# Mutating a minibinder against a SnoaL-like protein

The target is a SnoaL-like domain-containing protein from Actinomycetes.

Target sequence: MATPVTSLDQLNLAFADRFNARDLDGLMALNVDDVVFVPAPGQPVQGEAAVRGALEQFLGLNLPISMVVRHVFQSGSTSLAIADWTITGTGPDGSEIALAGTTADVAAYDEEHGWRYVIDNPFGTA

Starting binder sequence: SRLRARLKFGEIQIINGFRELIEEFGLDEEELEFLRRNFREIKRFVRENIEKLSSEEMERAIEERMREVRRSLEEFRRRRGR

Backbone model:
Amino acid sequence: MATPVTSLDQLNLAFADRFNARDLDGLMALNVDDVVFVPAPGQPVQGEAAVRGALEQFLGLNLPISMVVRHVFQSGSTSLAIADWTITGTGPDGSEIALAGTTADVAAYDEEHGWRYVIDNPFGTA
Amino acid sequence: SRLRARLKFGEIQIINGFRELIEEFGLDEEELEFLRRNFREIKRFVRENIEKLSSEEMERAIEERMREVRRSLEEFRRRRGR
């Protein structure tokens, strides 16, 4: 089972590590049960199956994610994380893939689970 | 832009459909080229219709077209004794 994230500045990096390990269960473990995931600008999904399905589409590109944390702002047990990410390379169909975005993620802390996403929004500036 | 993001979302959907087919069938080079040609037509459809269709309509239209390609691939393979 995935290890809880106990450091605020590691949440986005844990996402990248688990994404690159193709660890879908570990990715879901970074989310609260009722997380809102925004896989496209202005188009949120919610619920275990919907969020898992959306993450699988990104994993299905079979390319690594690169993520650089820009800012983390914390107010008590709530934080806002801003990170720049890219997914680049040659996809399974031979096409050139160049996806990028800047997140606007909201995370919450509890002692049992550590920091977890409440809103996972990889297109926060779009 | 929002339109650019929608084009990329459509591209992700198409790439995943392609990957699923190559994983399912074990295609030879001739079959792969058949698939590439048909998937290029889906990408062209997306570019030509992205301003005309909602995101939901586009997602459904892509799914329908990928199902058509799957059927065509199956027929192509059957004719070749595969």
């Amino acid at each position: 089972m995935a290890t809880p994230v106990t450091s605020l500045d590691q949440l986005n990096l844990a996402f990248a590590d688990r994404f690159n390990a193709r660890d879908l269960d570990g990715l879901m473990a970074l989310n609260v049960d009722d997380v809102v995931f925004v896989p496209a600008p202005g188009q949120p999904v919610q619920g275990e199956a919907a969020v898992r399905g959306a993450l699988e589409q990104f994993l299905g590109l079979n390319l690594p994610i690169s993520m650089v944390v820009r800012h983390v702002f914390q107010s008590g047990s709530t934080s806002l994380a801003i990170a720049d990410w890219t997914i680049t390379g040659t996809g399974p169909d031979g096409s050139e893939i160049a996806l990028a975005g800047t997140t606007a993620d909201v995370a919450a802390y509890d002692e049992e689970h550590g920091w977890r996403y409440v809103i996972d929004n990889p297109f926060g500036t779009a | 832009s929002r339109l650019r993001a929608r084009l990329k979302f459509g591209e992700i959907q198409i790439i995943n459909g392609f990957r699923e087919l190559i994983e399912e069938f074990g295609l030879d080079e001739e079959e792969l080229e058949f698939l590439r040609r048909n998937f290029r037509e889906i990408k062209r459809f997306v570019r030509e219709n992205i301003e005309k269709l909602s995101s939901e309509e586009m997602e459904r239209a892509i799914e329908e077209r990928m199902r058509e390609v799957r059927r065509s691939l199956e027929e192509f393979r059957r004719r070749r004794g595969r």

Every structure and outcome here comes from computation, with nothing measured at the bench.

1. We begin with binder mutations N16D and K43Y. In helix 1, N16 hydrogen-bonds to the target's Q57 backbone and touches G60; in helix 2, K43 forms a salt bridge with target D93. The variant is predicted to bind far more weakly, and it cannot be placed reliably on the target. Aspartate lacks asparagine's hydrogen-bond donor and tyrosine lacks lysine's charge, so either could be responsible. We keep the starting design.

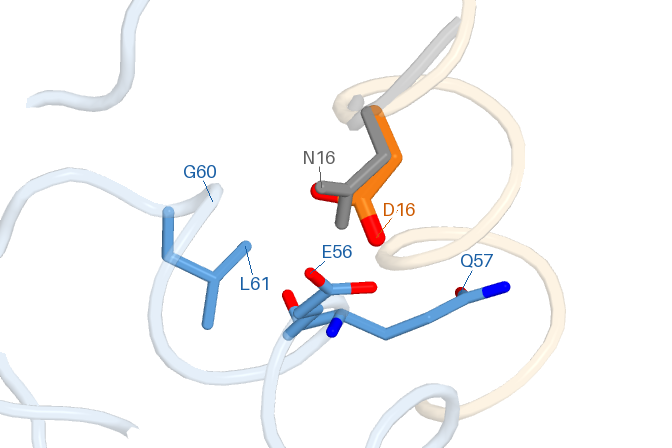
N16D, overlaid on the earlier design's pose near target Q57 and G60, with the old side chain gray, the new one orange and target residues blue. Throughout, dashed lines are the polar contacts of just the one model drawn; the text follows the consensus of the predictions, so the two can differ.

2. Next come F9Y and E11I, both in helix 1. F9 rests against target A40, while E11 has no lasting target contact. This pair is predicted to bind more tightly. Y9 now reaches target P39 and F58 as well, I11 stays out of the interface, and binder N16 adds a hydrogen bond to target Q57. The ring's broader contact is a plausible cause, though the mutations are not separated. Both carry forward.

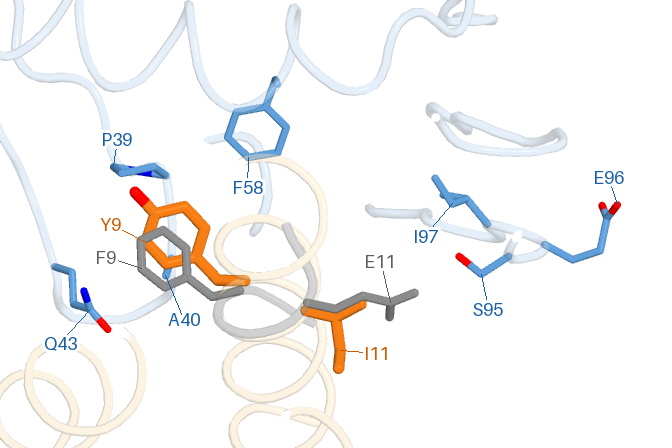
F9Y and E11I, with target P39, A40 and F58.

3. This round combines F18Y and R36M. F18, in helix 1, lies against the target's P92 and D93, and R36, in helix 2, only grazes D93. Predicted binding is much weaker, with no dependable placement from which to read contacts. Perhaps the added hydroxyl fits poorly, or the acidic target loop misses arginine's positive charge. Neither mutation is kept.

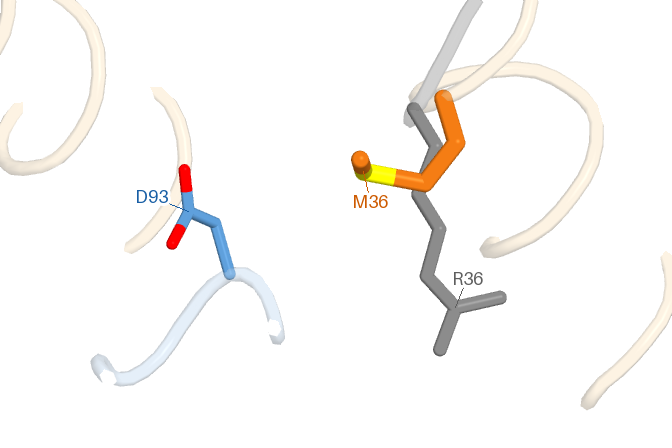
R36M, overlaid on the earlier design's pose beside target D93.

4. Now we make K8M, Q13L and V69A. K8 touches target L99 and hydrogen-bonds to the A100 backbone, Q13 brushes target Q57, and V69, in helix 3, makes no steady contact. The result is predicted to bind far more tightly. M8 gives up the hydrogen bond but lies against target L99, A100 and F123, a nonpolar patch that probably suits a flexible, uncharged chain. L13 settles against target Q57, binder R36 gains a hydrogen bond to the target's D93 backbone, and A69 remains outside the interface. The credit belongs to the set, which becomes the best design so far.

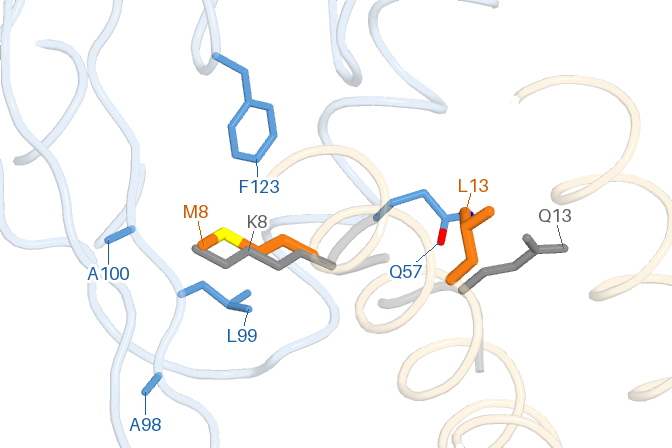
K8M and Q13L, with target Q57, L99, A100 and F123.

5. Here we try M8N, Y9F and L13P. M8 covers the target's L99 patch, Y9 meets target P39, A40 and F58, and L13 leans on target Q57. The model predicts much weaker binding. N8 retains only L99, F9 shifts toward target W85, L99 and F123, and P13 scarcely reaches Q57. Binder R2, A5 and F18 lose contacts too, so proline may be distorting helix 1. All three mutations are dropped.

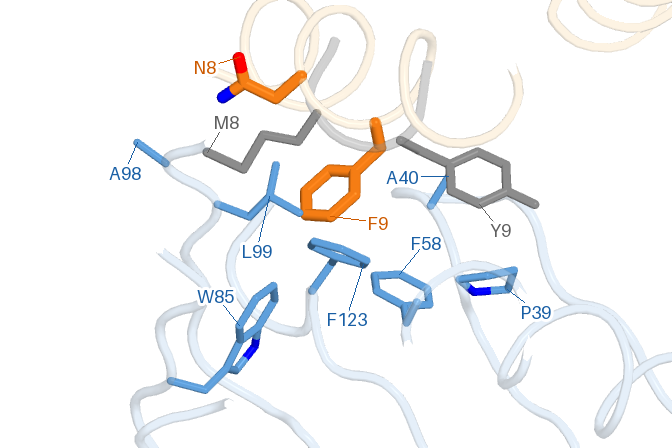
Y9F and M8N, with target P39, A40, F58, W85, L99 and F123.

6. The mutations are I15H, I22V and K43M. I15 sits among target L61, P92 and I97, and I22 skims P92. K43 pairs with target D93 and hydrogen-bonds to S95. Against the best design so far, this one is predicted to bind far more weakly. H15 gains a hydrogen bond to target S95 but leaves L61, as does binder I12, while V22 and M43 fall out of contact. The new bond apparently cannot repay the lost nonpolar contact and salt bridge.

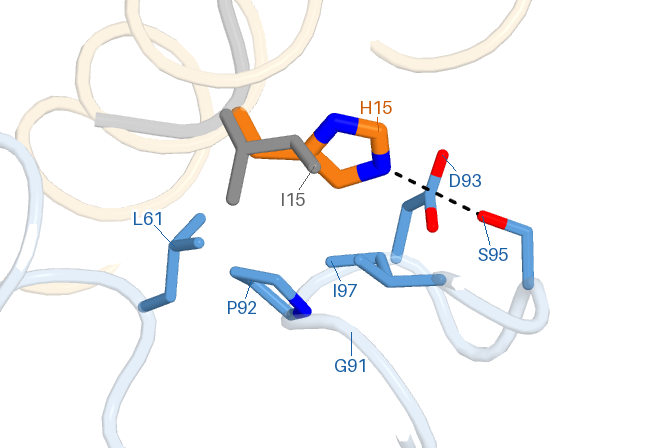
I15H, with target L61, P92, S95 and I97.

7. We turn to R2Y and R36Y. R2, at the start of helix 1, touches target P41, and R36 hydrogen-bonds to the target's D93 backbone. Binding is predicted to be much weaker, and the binder's position becomes uncertain. A stiff ring may be a poor substitute for a long, flexible cation, but we have no contacts to check that against. Both arginines stay.

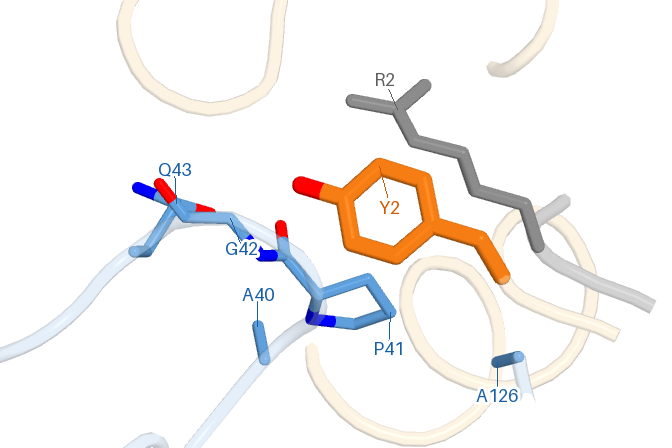
R2Y, overlaid on the earlier design's pose near target P41.

8. R19I and I22W change neighboring turns of helix 1. R19 hydrogen-bonds to the target's G60 backbone and touches G60 and P92; I22 just reaches P92. Together they are predicted to bind far more weakly. I19 keeps only P92, and W22 adds no contact despite its size. Binder N16 also loses target G60, and F18 loses P92. Arginine's hydrogen bond, which isoleucine's side chain cannot make, may help seat this end of the helix.

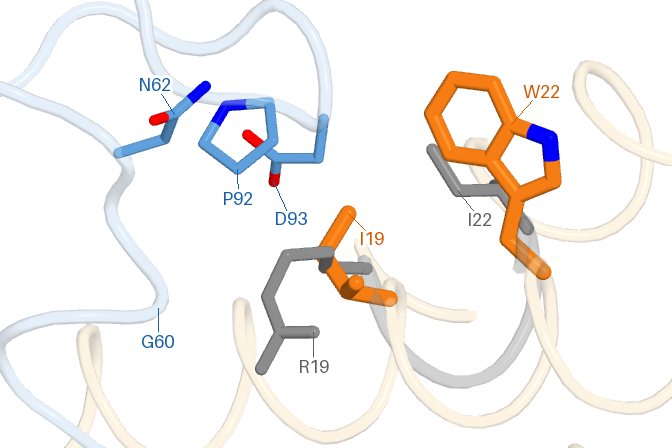
R19I and I22W, with target G60 and P92.

9. Our next set is L13Y, N16W and S55P. L13 rests on target Q57, N16 hydrogen-bonds to that residue's backbone and side chain, and S55, in helix 3, touches target Q43. The prediction is weaker binding, by a more moderate margin. W16 spreads over target E56, Q57 and G60 without the hydrogen bonds, Y13 largely lets go of Q57, and P55 keeps Q43. Binder Y9 picks up a hydrogen bond to target Q57, which with tryptophan's surface may soften the loss. The set is discarded.

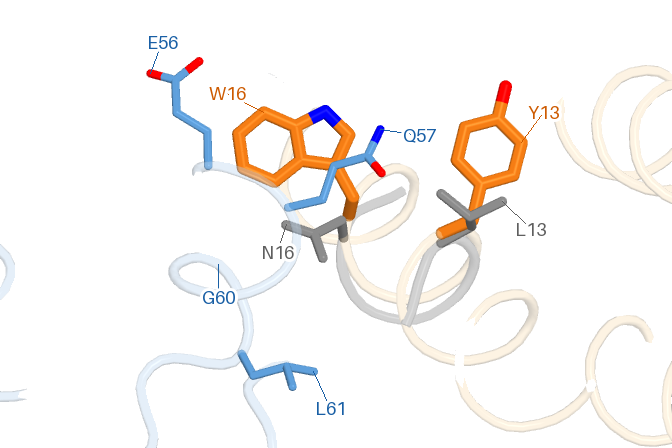
N16W and L13Y, with target E56, Q57 and G60.

10. Consider S1T, I12V and R19Y. At the binder's tip, S1 glances off target A126. I12 nestles among target Q57, F58, L61 and L99, and R19 holds the target's G60 backbone. This design is predicted to bind much more weakly, and no trustworthy complex emerges. The shorter valine may underfill a central nonpolar site, although losing arginine is an equally reasonable explanation.

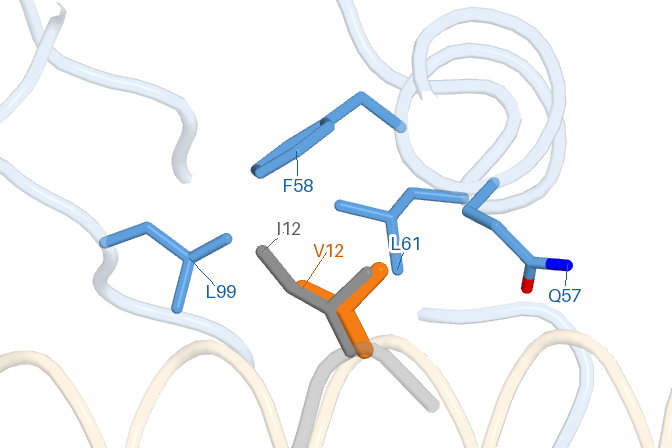
I12V, with target Q57, F58, L61 and L99.

11. This round pairs M8L with F18Y. M8 spans target L99, A100 and F123, while F18 lies on target P92 and D93. The pair is predicted to bind far more weakly. L8 touches only L99, Y18 only D93, and binder R36 loses its hydrogen bond to the target. Both mutations look conservative, yet branched leucine seems to lack methionine's reach, and the hydroxyl may nudge the ring off P92.

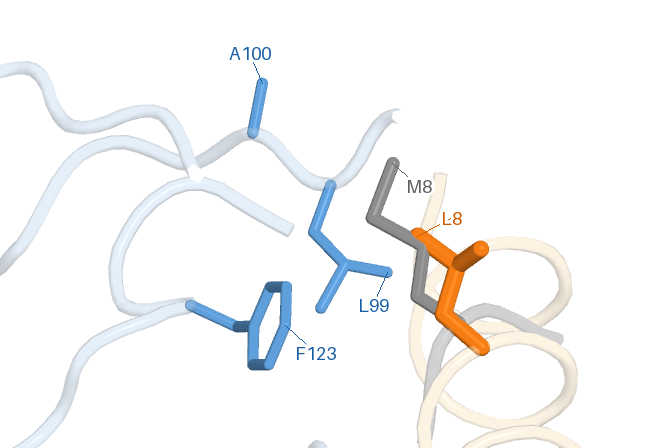
M8L, with target L99, A100 and F123.

12. Now take R2E, K43Y and S55D. R2 touches target P41, K43 engages target D93 and S95, and S55 meets target Q43. Much weaker binding is predicted. E2 keeps P41, Y43 hydrogen-bonds to D93 and S95, and D55 hydrogen-bonds to Q43. However, the salt bridge is gone, and binder Y9, L13 and N16 lose interactions with target F58 or Q57. Making the binder more negative may also be unhelpful against this acidic target.

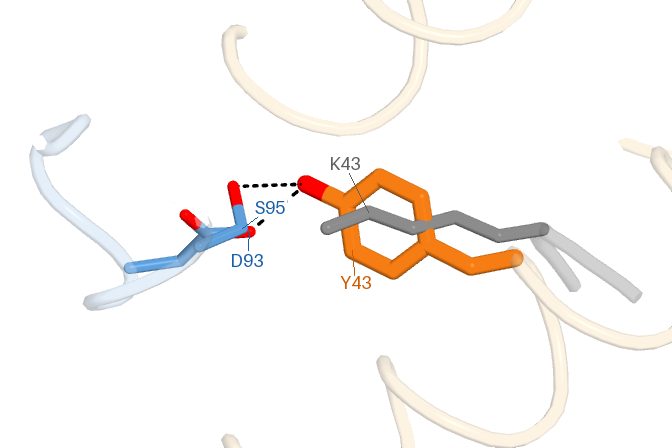
K43Y, with target D93 and S95.

13. We combine N16D with K43M. N16 supplies hydrogen bonds to target Q57, and K43 supplies the charge opposite target D93. The variant is predicted to bind far more weakly and has no reliable docked position. This echoes the first round, with a different residue at 43. Both polar anchors are probably compromised, and we cannot say which matters more.

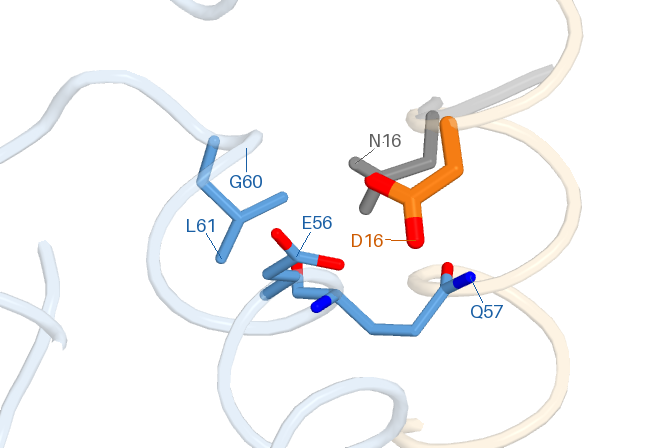
N16D, overlaid on the earlier design's pose near target E56, Q57 and G60.

14. Next are A5L and S55L. A5, in helix 1, fits against target P41 and F123, and S55 touches target Q43. Predicted binding becomes much weaker. Both leucines keep those partners, but binder M8 loses target A100. Extra bulk might push the helix slightly away, though so small a change in contacts does not explain so large an effect.

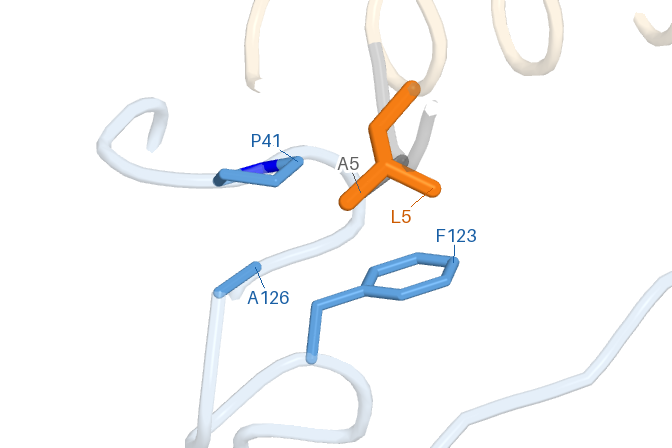
A5L, with target P41, F123 and A126.

15. Here the binder receives R6I, N16L and E56L. R6 grazes target P41, N16 hydrogen-bonds to target Q57, and the binder's E56, in helix 3, has no steady partner. The combination is predicted to bind far more weakly. I6 remains marginal and L56 reaches target Q43. L16 still touches target Q57 and G60 but makes no hydrogen bonds, while binder R2, Y9 and L13 lose contacts. Asparagine's amide may help align the whole helix, which similar size alone would not do.

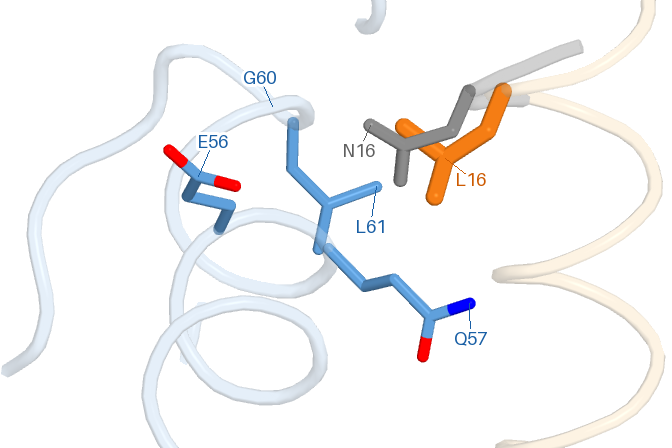
N16L, with target Q57 and G60.

16. We try Y9F, K43F and A69V. Y9 touches target P39, A40 and F58, K43 bonds to target D93 and S95, and A69 is outside the interface. For this set, the prediction is far weaker binding. F9 loses F58, F43 only brushes D93, V69 still has no steady contact, and binder L13 leaves target Q57. The missing salt bridge is a likely contributor, so this is no clean test of tyrosine's hydroxyl.

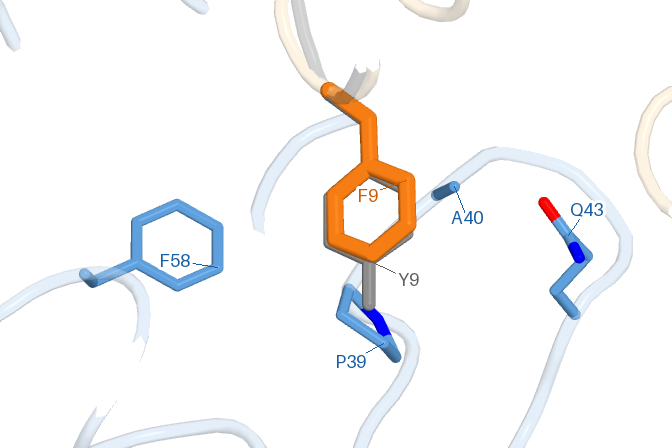
Y9F, with target P39, A40 and F58.

17. M8F, L13D and I15L all fall in helix 1. M8 covers target L99, A100 and F123, L13 meets target Q57, and I15 contacts target L61, P92 and I97. The variant is predicted to bind more weakly, though the drop is less severe than most. F8 and L15 keep their predecessors' partners, and L15 adds target D93. D13 hardly touches Q57, binder N16 loses a hydrogen bond to it, and I12 loses target L61. The aspartate is a suspect, but it is not tested alone.

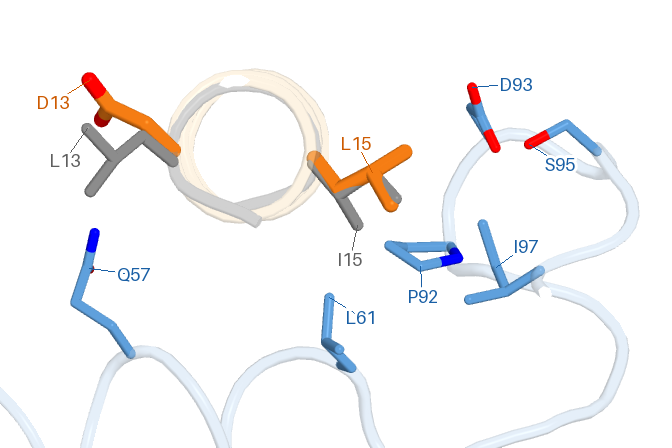
I15L and L13D, with target Q57, L61, P92, D93 and I97.

The best design overall comes from round 4 and carries K8M, F9Y, E11I, Q13L and V69A. It is predicted to bind far more tightly than the start, with a confidently modelled interface.

Final binder sequence: SRLRARLMYGIILIINGFRELIEEFGLDEEELEFLRRNFREIKRFVRENIEKLSSEEMERAIEERMREARRSLEEFRRRRGR

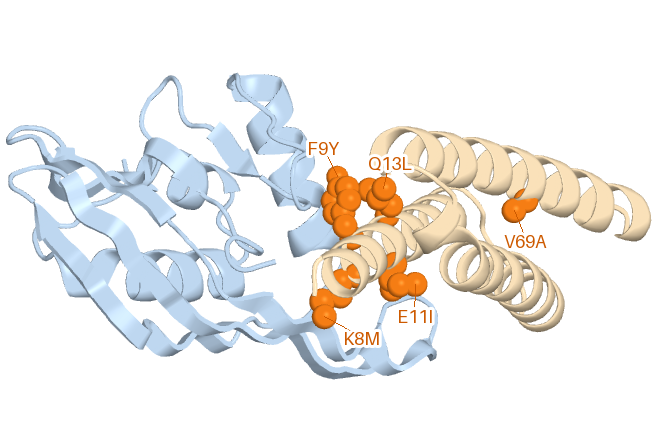
The final complex, with the target pale blue, the binder pale orange and the mutated side chains as orange spheres.

So what does this target want? Every round changes several residues, so individual preferences are inferences. The predictions favor a closely fitted, largely nonpolar face on helix 1. That means a small A5 beside target P41 and F123, a long M8 across target L99, A100 and F123, and an aromatic Y9 at target P39, A40 and F58. It continues with aliphatic I12 and I15 around target L61, L13 on target Q57, and F18 on target P92.

Around that face, the predictions favor specific polar anchors: the N16 amide at target Q57, R19 at the target's G60 backbone, and positively charged R36 and K43 at target D93. Binder R2 and S55 hold the edge at target P41 and Q43.

They argue against removing those anchors, adding acidic residues at the interface, putting proline into helix 1 or enlarging its snug positions. Even conservative swaps call for caution, and a new contact appears to be worth little if it unseats its neighbors.